# Shaping a nanobody against a Variovorax antitoxin

The target surface in this story is a patchwork of helices and loops, where aromatic side chains sit among positive and negative charges. It belongs to a putative toxin-antitoxin system antitoxin component from an unclassified Variovorax, and the sequence may represent just one domain of that protein.

Target sequence: MAIPARTFHRRQQKAETLSATETDRVLRIVRIASHAAQVFGSEEKARRWLSKDNRMLGATPLQMLSTDAGAHEVEAELNRIEFGDFA

Starting nanobody: QVQLVESGGGLVQAGGSLRLSCAASGSISDVVGSGWYRQAPGKERELVAAIKRSGRLNYADSVKGRFTISRDNAKNTVYLQMNSLKPEDTAVYYCNFRAEDESSSDIYVYGYWGKGTPVTVSS

Backbone model:
């Protein structure tokens, strides 16, 4: 008769609310997606760019956004696209 | 397909002004940004000024307050107004347009370069 510690219902309730850390990550993704849309002129192009392998990054931009360091690299790549890559 | 035609360079005395123009001929679309670069004798090419699709501007510190970049999207033309010119501004000035590759399903941005227009500022 064990509902085996039906804590999974509590986990589902907890999963319905975002932590401050999770909220910060979502807002970062939205900000970078907005920047990409400004660069490429449409949200559709931005989504495609974020989802495809990127030679300069060595991964998809979306994969890079899972970390703060990766997000900085994605932002830097967008800036290079806009300004050109001169040292 | 695309040619960039620069004009407005020349010889000017220190304290003077010049206005550079760069017109893109042919069909150019999906421009991500445009700008001006310069290369002085014995130095590497450097960014002078850029204007992005969004309208944001960027200037080299050495030209802030003296140079102004602008564009006319209807003419596919970018301008550089150079005021209070100094001998150290002497260089070949190159325009650059950055645009997407219209023939690919992937998003690539390519740079198109002008041939350069010489600017000499005498003391």
């Amino acid at each position: 008769m064990a509902i085996p510690a039906r804590t999974f219902h509590r986990r589902q309730q907890k999963a319905e609310t975002l932590s401050a850390t999770e909220t910060d990550r979502v807002l970062r993704i939205v900000r970078i997606a907005s920047h990409a849309a400004q660069v490429f002129g449409s949200e559709e192009k931005a989504r495609r760019w974020l989802s495809k392998d990127n030679r300069m990054l060595g991964a998809t931009p979306l994969q890079m956004l899972s970390t703060d360091a990766g997000a900085h690299e994605v932002e830097a790549e967008l800036n290079r696209i806009e300004f050109g890559d001169f040292a | 397909q695309v040619q960039l035609v620069e004009s407005g360079g020349g010889l000017v005395q220190a304290g003077g002004s010049l206005r550079l123009s760069c017109a893109a001929s042919g069909s150019i679309s999906d421009v991500v940004g445009s700008g001006w670069y310069r290369q002085a004798p014995g130095k590497e090419r450097e960014l002078v000024a850029a204007i992005k699709r969004s309208g944001r501007l960027n200037y080299a510190d050495s030209v802030k307050g003296r140079f102004t970049i602008s564009r006319d999207n209807a003419k596919n033309t970018v301008y550089l107004q150079m005021n209070s010119l100094k001998p150290e501004d002497t260089a070949v000035y190159y325009c650059n347009f950055r645009a997407e590759d219209e023939s690919s399903s992937d998003i690539y941005v390519y740079g198109y370069w002008g041939k350069g227009t010489p600017v000499t500022v005498s003391s």

Every structure and binding outcome here was computed, and none was measured. Residues are numbered sequentially along each chain, without an antibody numbering scheme. Each mutant was built on the best design so far and compared with it. At first that was the starting nanobody, which the modelling could not place reliably on the target, so its residues had no known contacts.

## Around CDR2 and its neighbouring loops

The first mutant put arginine in place of the binder's Asn58, in CDR2. Relative to the starting design, this seemed to leave predicted complex formation unaffected. Arg58 lay against the target's Phe83, as arginine's flat end group often does with aromatic rings, but the contact brought no clear advantage and the mutation was dropped.

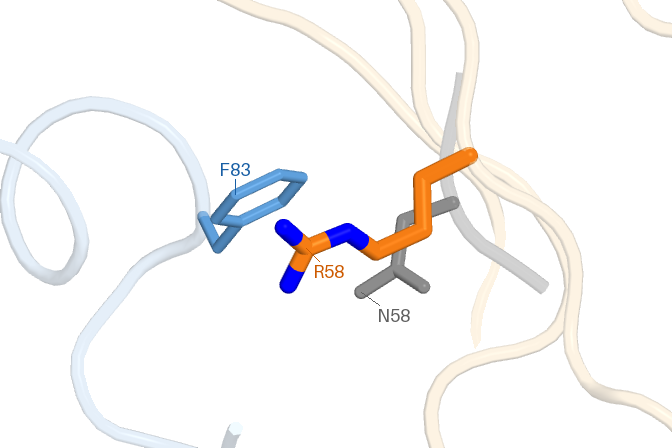
Arginine in place of Asn58 near the target's Phe83, with the old side chain in gray, the new one in orange and the target in blue. Throughout, dashed lines are the polar contacts of just the one model drawn; the discussion ignores those that don't recur across predictions.

Next came glutamine in place of Arg53 in the binder's CDR2, with glutamine for Ser105 and phenylalanine for Asp106 in CDR3. Carrying these, the binder was predicted to bind worse than the starting design. Its position on the target remained uncertain, so no contacts could explain the decline.

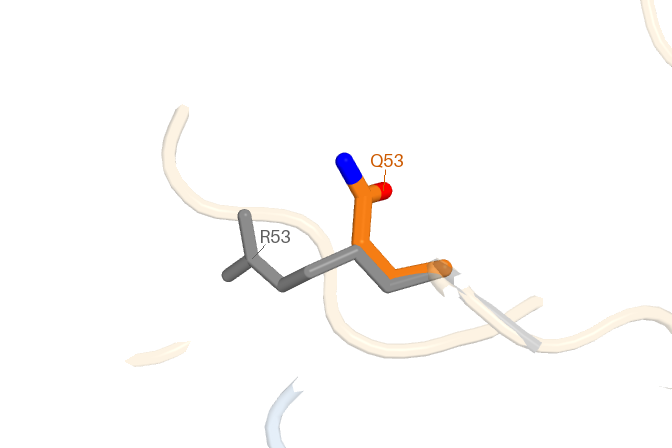
Glutamine in place of Arg53, with the old binder laid onto the new pose and no target residue close enough to draw.

Glycine then went in place of the binder's Ser104, in CDR3. Predicted affinity was maintained. Glycine gives a backbone more freedom, but that alone produced no dependable pose, and the starting design stayed.

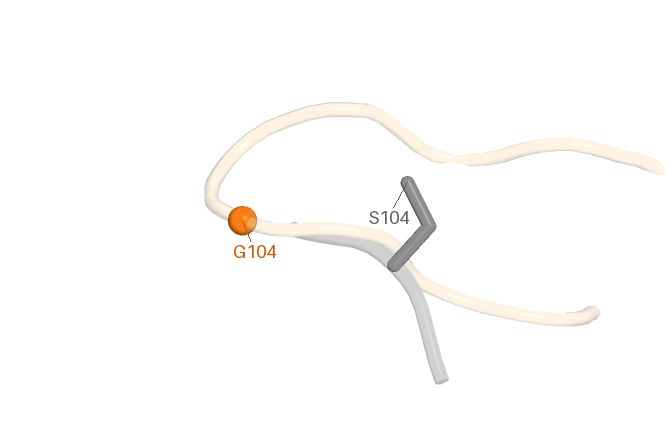
Glycine in place of Ser104, with the old binder laid onto the new pose and no target residue within drawing range.

Another mutant combined threonine in place of Val32, in CDR1, with asparagine for Ser105 and arginine for Tyr108. The combination seemed to disfavor complex formation in the model. All three positions became more polar, but without a trustworthy pose there was no telling whether that mattered.

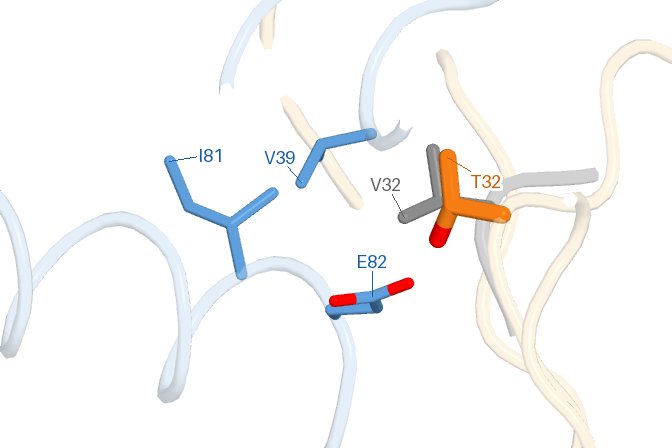
Threonine in place of Val32, shown with the target's Val39, Ile81 and Glu82.

Aspartate in place of the binder's Gly33 came together with isoleucine for Lys52 and tryptophan for Arg53. This binder was expected to bind worse than the starting design. It had shed two positive charges and gained a negative one, though its placement was again too uncertain to suggest a cause.

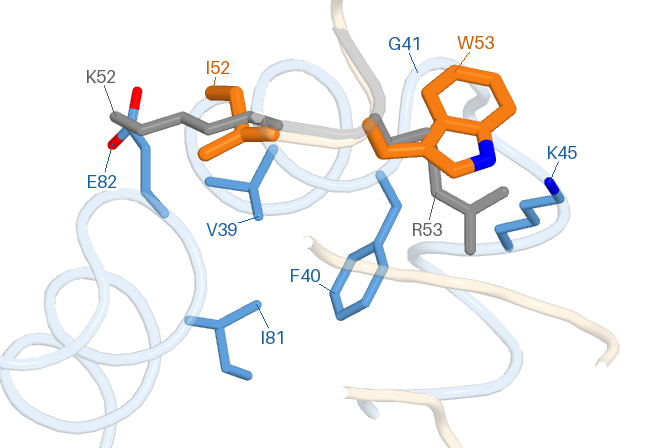
Tryptophan for Arg53 and isoleucine for Lys52 near the target's Val39, Phe40, Gly41, Lys45, Ile81 and Glu82, with the old binder laid onto the new pose.

## CDR3 and its flanks

The next mutant altered only CDR3, with leucine in place of both Ala99 and Glu100, and arginine in place of Asp106. Predicted affinity improved, and this became the best design so far.

There was now a pose to read. Leu100 nestled against the target's Phe40 and Lys45, Arg106 made a hydrogen bond to the backbone of the target's Asp53, and Leu99 had no consistent partner. Leucine plausibly suited an aromatic ring and a lysine's hydrocarbon stem better than glutamate had, although no mutation could be credited separately. All three were carried forward.

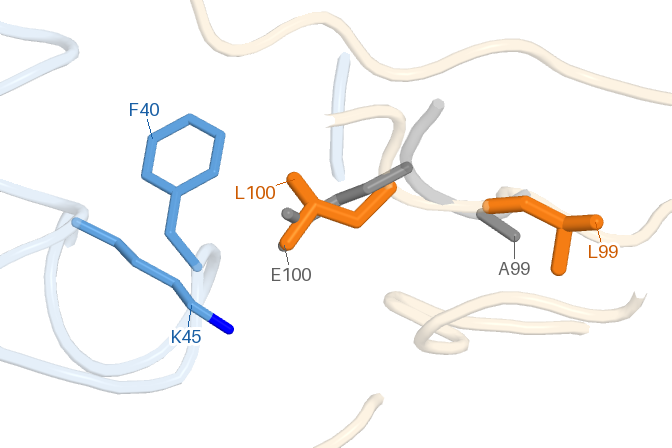
Leucines in place of Glu100 and Ala99, shown with the target's Phe40 and Lys45.

On that background, histidine replaced the binder's Asp30, serine replaced Asn58 and isoleucine replaced Glu102. Asp30 had formed a salt bridge with the target's Lys45, Glu102 had bridged to both Lys45 and Arg48, and Asn58 had rested on Phe83. Relative to the best design so far, the mutations seemed to strongly disfavor predicted complex formation. The pose became unreliable again. Removing both acids that faced this positive patch was a likely cause, though the change at position 58 may have contributed.

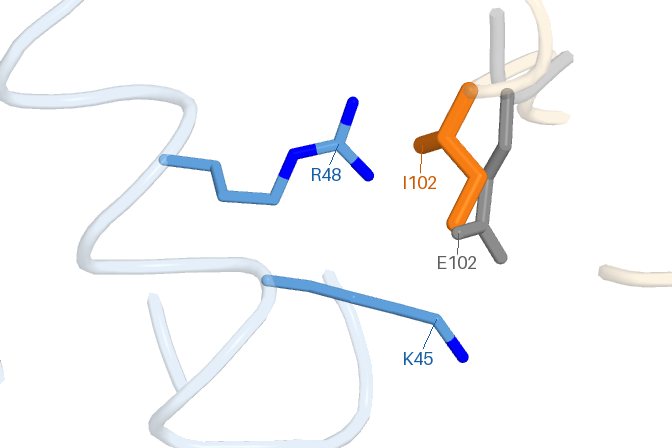
Isoleucine in place of Glu102, beside the target's Lys45 and Arg48.

Next were isoleucine in place of the binder's Lys52, arginine for Ile107 and alanine for Val109. Lys52 had lain against the target's Glu82 and Phe83, forming a salt bridge with the glutamate. Ile107 had touched Phe40, Lys45, Arg48 and Trp49, and Val109 had touched Phe40 and Ile81. Carrying these mutations, the binder was predicted to bind worse than the best design so far.

Ile52 kept both neighbours without the salt bridge. Arg107 retained only Trp49 and brought its charge close to the target's Arg48, while Ala109 merely grazed Ile81. The binder's Leu100 and Glu102 also stopped packing against Lys45. Charge repulsion and a thinner hydrophobic cover over Phe40 probably both hurt.

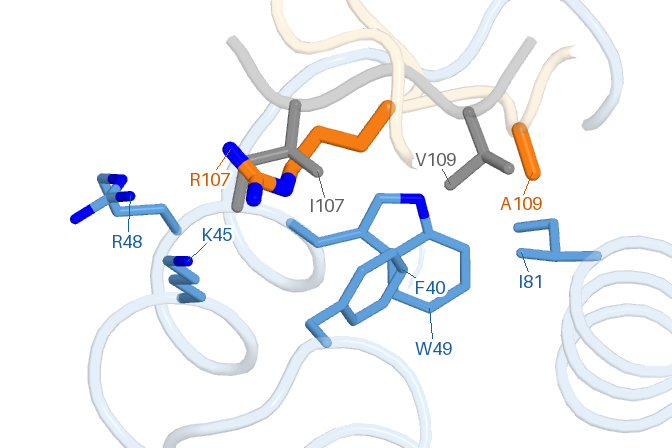
Arginine for Ile107 and alanine for Val109, shown with the target's Phe40, Lys45, Arg48, Trp49 and Ile81.

## The faces opposite Lys45 and Phe83

Tyrosine in place of the binder's Asp30 was tried with histidine for Asn58 and alanine for Asn96. The old residues had supplied, respectively, a salt bridge to the target's Lys45, contact with Phe83 and a light touch on Gly84. Modelled affinity worsened.

Tyr30 spread over the target's Val39, Phe40 and Gly41 and hydrogen-bonded to the backbone of Gln38 and Gly41. His58 met Phe86, and Ala96 had no lasting contact. The binder's Arg98 shifted from Gly84 to Phe83, and its Arg53 lost both a hydrogen bond to the Val39 backbone and contact with Gly41. Tyrosine may have displaced that arginine while also costing a salt bridge, a reminder that new contacts can come at the expense of old ones.

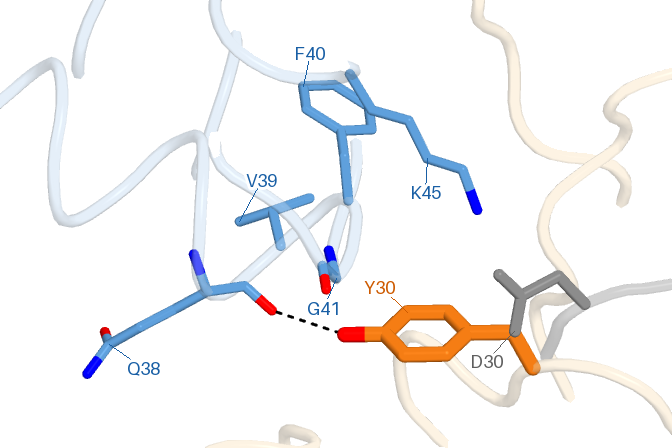
Tyrosine in place of Asp30, among the target's Gln38, Val39, Phe40, Gly41 and Lys45.

Valine then went in place of the binder's Lys52, with threonine for Ser103 and glycine for Ser104. The lysine had been paired with the target's Glu82 and had touched Phe83, while neither serine had a steady partner. In the model, this set seemed to favor complex formation, and all three mutations joined the best design so far.

Val52 still fitted against Glu82 and Phe83, Thr103 made no regular contact, and Gly104 just brushed the target's Arg48. The binder's Arg56 gained a hydrogen bond to His35 and contact with Phe83. A compact valine may have let CDR2 settle more closely. Isoleucine here had appeared only in mutants that fared worse, but always alongside other mutations, so valine's own share remained uncertain.

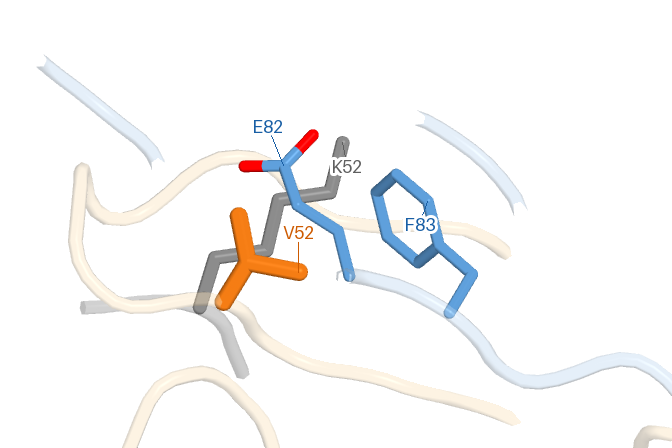
Valine in place of the binder's Lys52, next to the target's Glu82 and Phe83.

Methionine in place of the binder's Asn58 was combined with leucines for Glu102 and Ile107. Asn58 had touched the target's Phe83, Glu102 had paired with Lys45 and Arg48, and Ile107 had reached both of those plus Phe40 and Trp49. The resulting binder was predicted to bind worse than the best design so far.

Met58 stayed on Phe83. Leu102 leaned on Lys45 but could form no salt bridges, and Leu107 kept only the two aromatic partners. The binder's Arg53 also moved a backbone hydrogen bond from Gln38 to Phe40. As with the earlier isoleucine at 102, a hydrophobic residue appeared to be a poor substitute for an acid facing two positive charges.

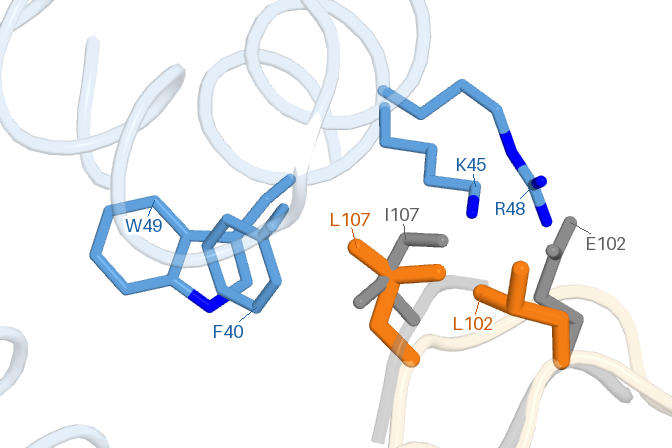
Leucines in place of Ile107 and Glu102, shown with the target's Phe40, Lys45, Arg48 and Trp49.

## Along the target's exposed backbone

The following mutant had lysine in place of the binder's Ser54, glutamate for Arg98 and alanine for Ser105. Arg98 had hydrogen-bonded to the backbone of the target's Ile81 and lain against Gly84. Ser54 had only skimmed Gln38, and Ser105 had skimmed the target's Arg48 and Lys52. Predicted affinity worsened sharply.

The binder adopted a different pose. Glu98 touched the target's Phe86 and bonded to the backbone of Asp85, uncomfortably near that residue's negative charge. Lys54 grazed Gln38 and Glu82, and Ala105 met Arg55. Reversing the charge at 98 may have unseated the binder from this acidic end of the target.

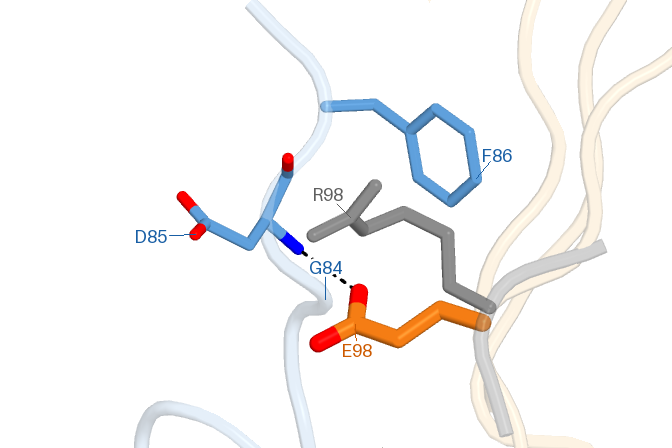
Glutamate in place of Arg98 near the target's Gly84, Asp85 and Phe86, with the old binder laid onto the new pose.

Isoleucine in place of the binder's Arg53 came next, with glutamine for Arg98 and leucine for Ile107. Arg53 had bonded to the backbone of the target's Gln38 and Val39 and touched Gly41. Arg98 had held the Ile81 backbone, and Ile107 had covered the patch around Phe40. These mutations seemed to heavily disfavor computed complex formation, and no reliable pose remained. Arginine offers both long reach and several hydrogen bond donors, so losing two of them may have removed important anchors, with Leu107 possibly adding to the damage.

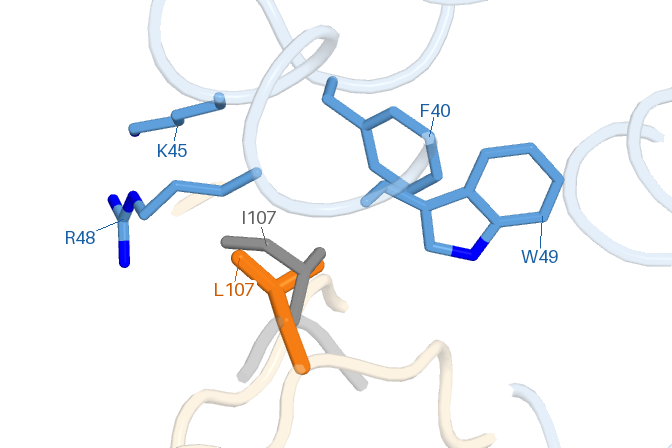
Leucine in place of Ile107 near the target's Phe40, Lys45, Arg48 and Trp49, with the mutant laid onto the earlier design's pose.

Serine then went in place of the binder's Gly33, which had made only faint contact with the target's Glu82. Carrying it, the binder was predicted to bind better than the best design so far, and the mutation was kept. Ser33 formed a hydrogen bond to the Glu82 backbone, while the binder's Arg56 lost its bond to His35 and Ile107 lost contact with Trp49. This lone mutation could take the credit, probably because it added a hydrogen bond with very little bulk.

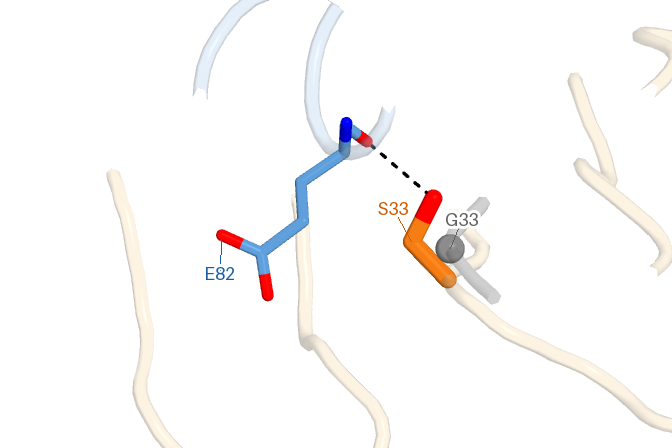
Serine in place of Gly33, beside the target's Glu82.

## CDR3 near the target's Arg48 and Lys52

Threonine in place of the binder's Leu57 was joined by lysine for Asn58 and aspartate for Ser105. Leu57 had no steady contact and Asn58 sat on the target's Phe83. Ser105 bonded to the target's Lys52 and, through its own backbone, to Arg48. Predicted affinity was maintained, and the best design so far was unchanged.

Thr57 found no partner either, and Lys58 remained on Phe83. Asp105 kept the backbone bond and formed a salt bridge with the target's Lys52. Trading a hydrogen bond for a salt bridge may gain little when water competes for both charges.

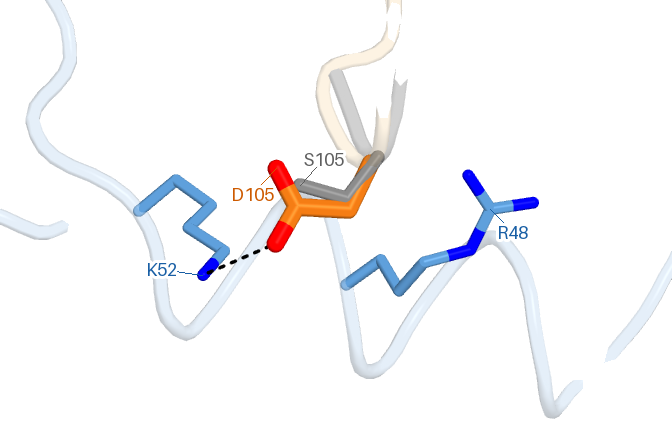
Aspartate in place of Ser105, shown with the target's Arg48 and Lys52.

Histidine in place of the binder's Ser33 was tried with aspartate for Gly104 and tryptophan for Arg106. Ser33 and Arg106 had bonded to the target's backbone at Glu82 and Asp53, respectively, and Gly104 had brushed Arg48. Relative to the best design so far, the set seemed to strongly disfavor predicted complex formation.

His33 kept the bond and pressed against Glu82 and Phe83, while the binder's Ala50 lost contact with Phe83. Asp104 still only brushed Arg48. Trp106 lay on the target's Lys52 and Asp53 without arginine's hydrogen bond, and Ser105 lost its bond to that lysine. The two bulky rings may have crowded out useful neighbouring contacts.

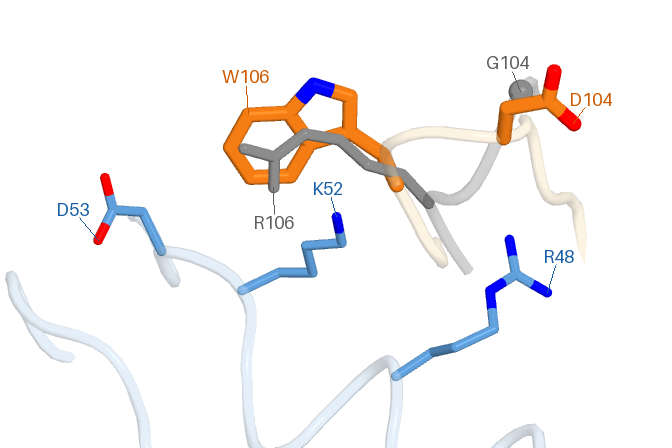
Tryptophan for Arg106 and aspartate for Gly104, shown with the target's Arg48, Lys52 and Asp53.

## What this target wants from a binder

The best design overall carried Ser33, Val52, Leu99, Leu100, Thr103, Gly104 and Arg106. It was predicted to bind far better than the starting nanobody, with moderate confidence in the modelled interface.

Final nanobody: QVQLVESGGGLVQAGGSLRLSCAASGSISDVVSSGWYRQAPGKERELVAAIVRSGRLNYADSVKGRFTISRDNAKNTVYLQMNSLKPEDTAVYYCNFRLLDETGSRIYVYGYWGKGTPVTVSS

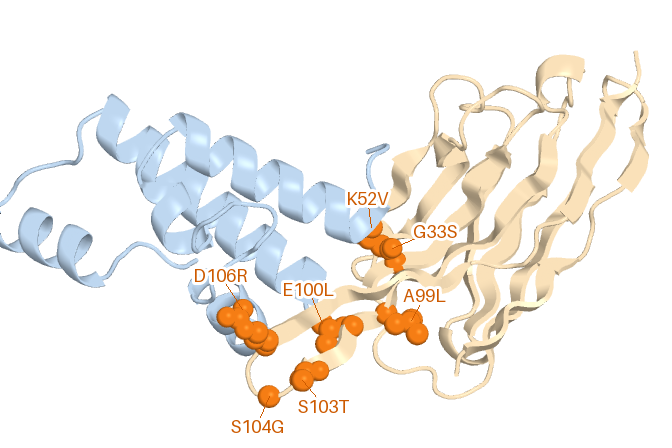
The final complex, with the target in pale blue, the binder in pale orange and the side chains that differ from the start as orange spheres.

The predictions favored a hydrophobic cluster bordered by matched charges. The binder's Leu100, Ile107 and Val109 covered the target's Phe40, with Val109 and Arg98 also meeting Ile81. Beside them, the binder's Asp30 paired with the target's Lys45, and Glu102 with both Lys45 and Arg48.

Around the target's Glu82 and Phe83, the predictions favored compact binder residues: Val32, Ala50, Val52 and the hydrogen-bonding Ser33. Arg56 added a salt bridge to Glu82, and the framework's Tyr37 and Arg45 met the target's Phe86. Position 58 touched Phe83 and appeared to accept asparagine, arginine or lysine. Elsewhere, the binder's Arg53 and Arg106 reached the target's backbone, and either serine or aspartate at 105 could engage the target's Lys52.

The predictions argued against removing the acids at binder positions 30 and 102 or the arginines at 53, 98 and 106. They also disfavored a positive charge at 107, shrinking Val109 and putting a bulky ring at 33. These warnings all came from combined mutations, so they are firmer for the combinations than for any single position.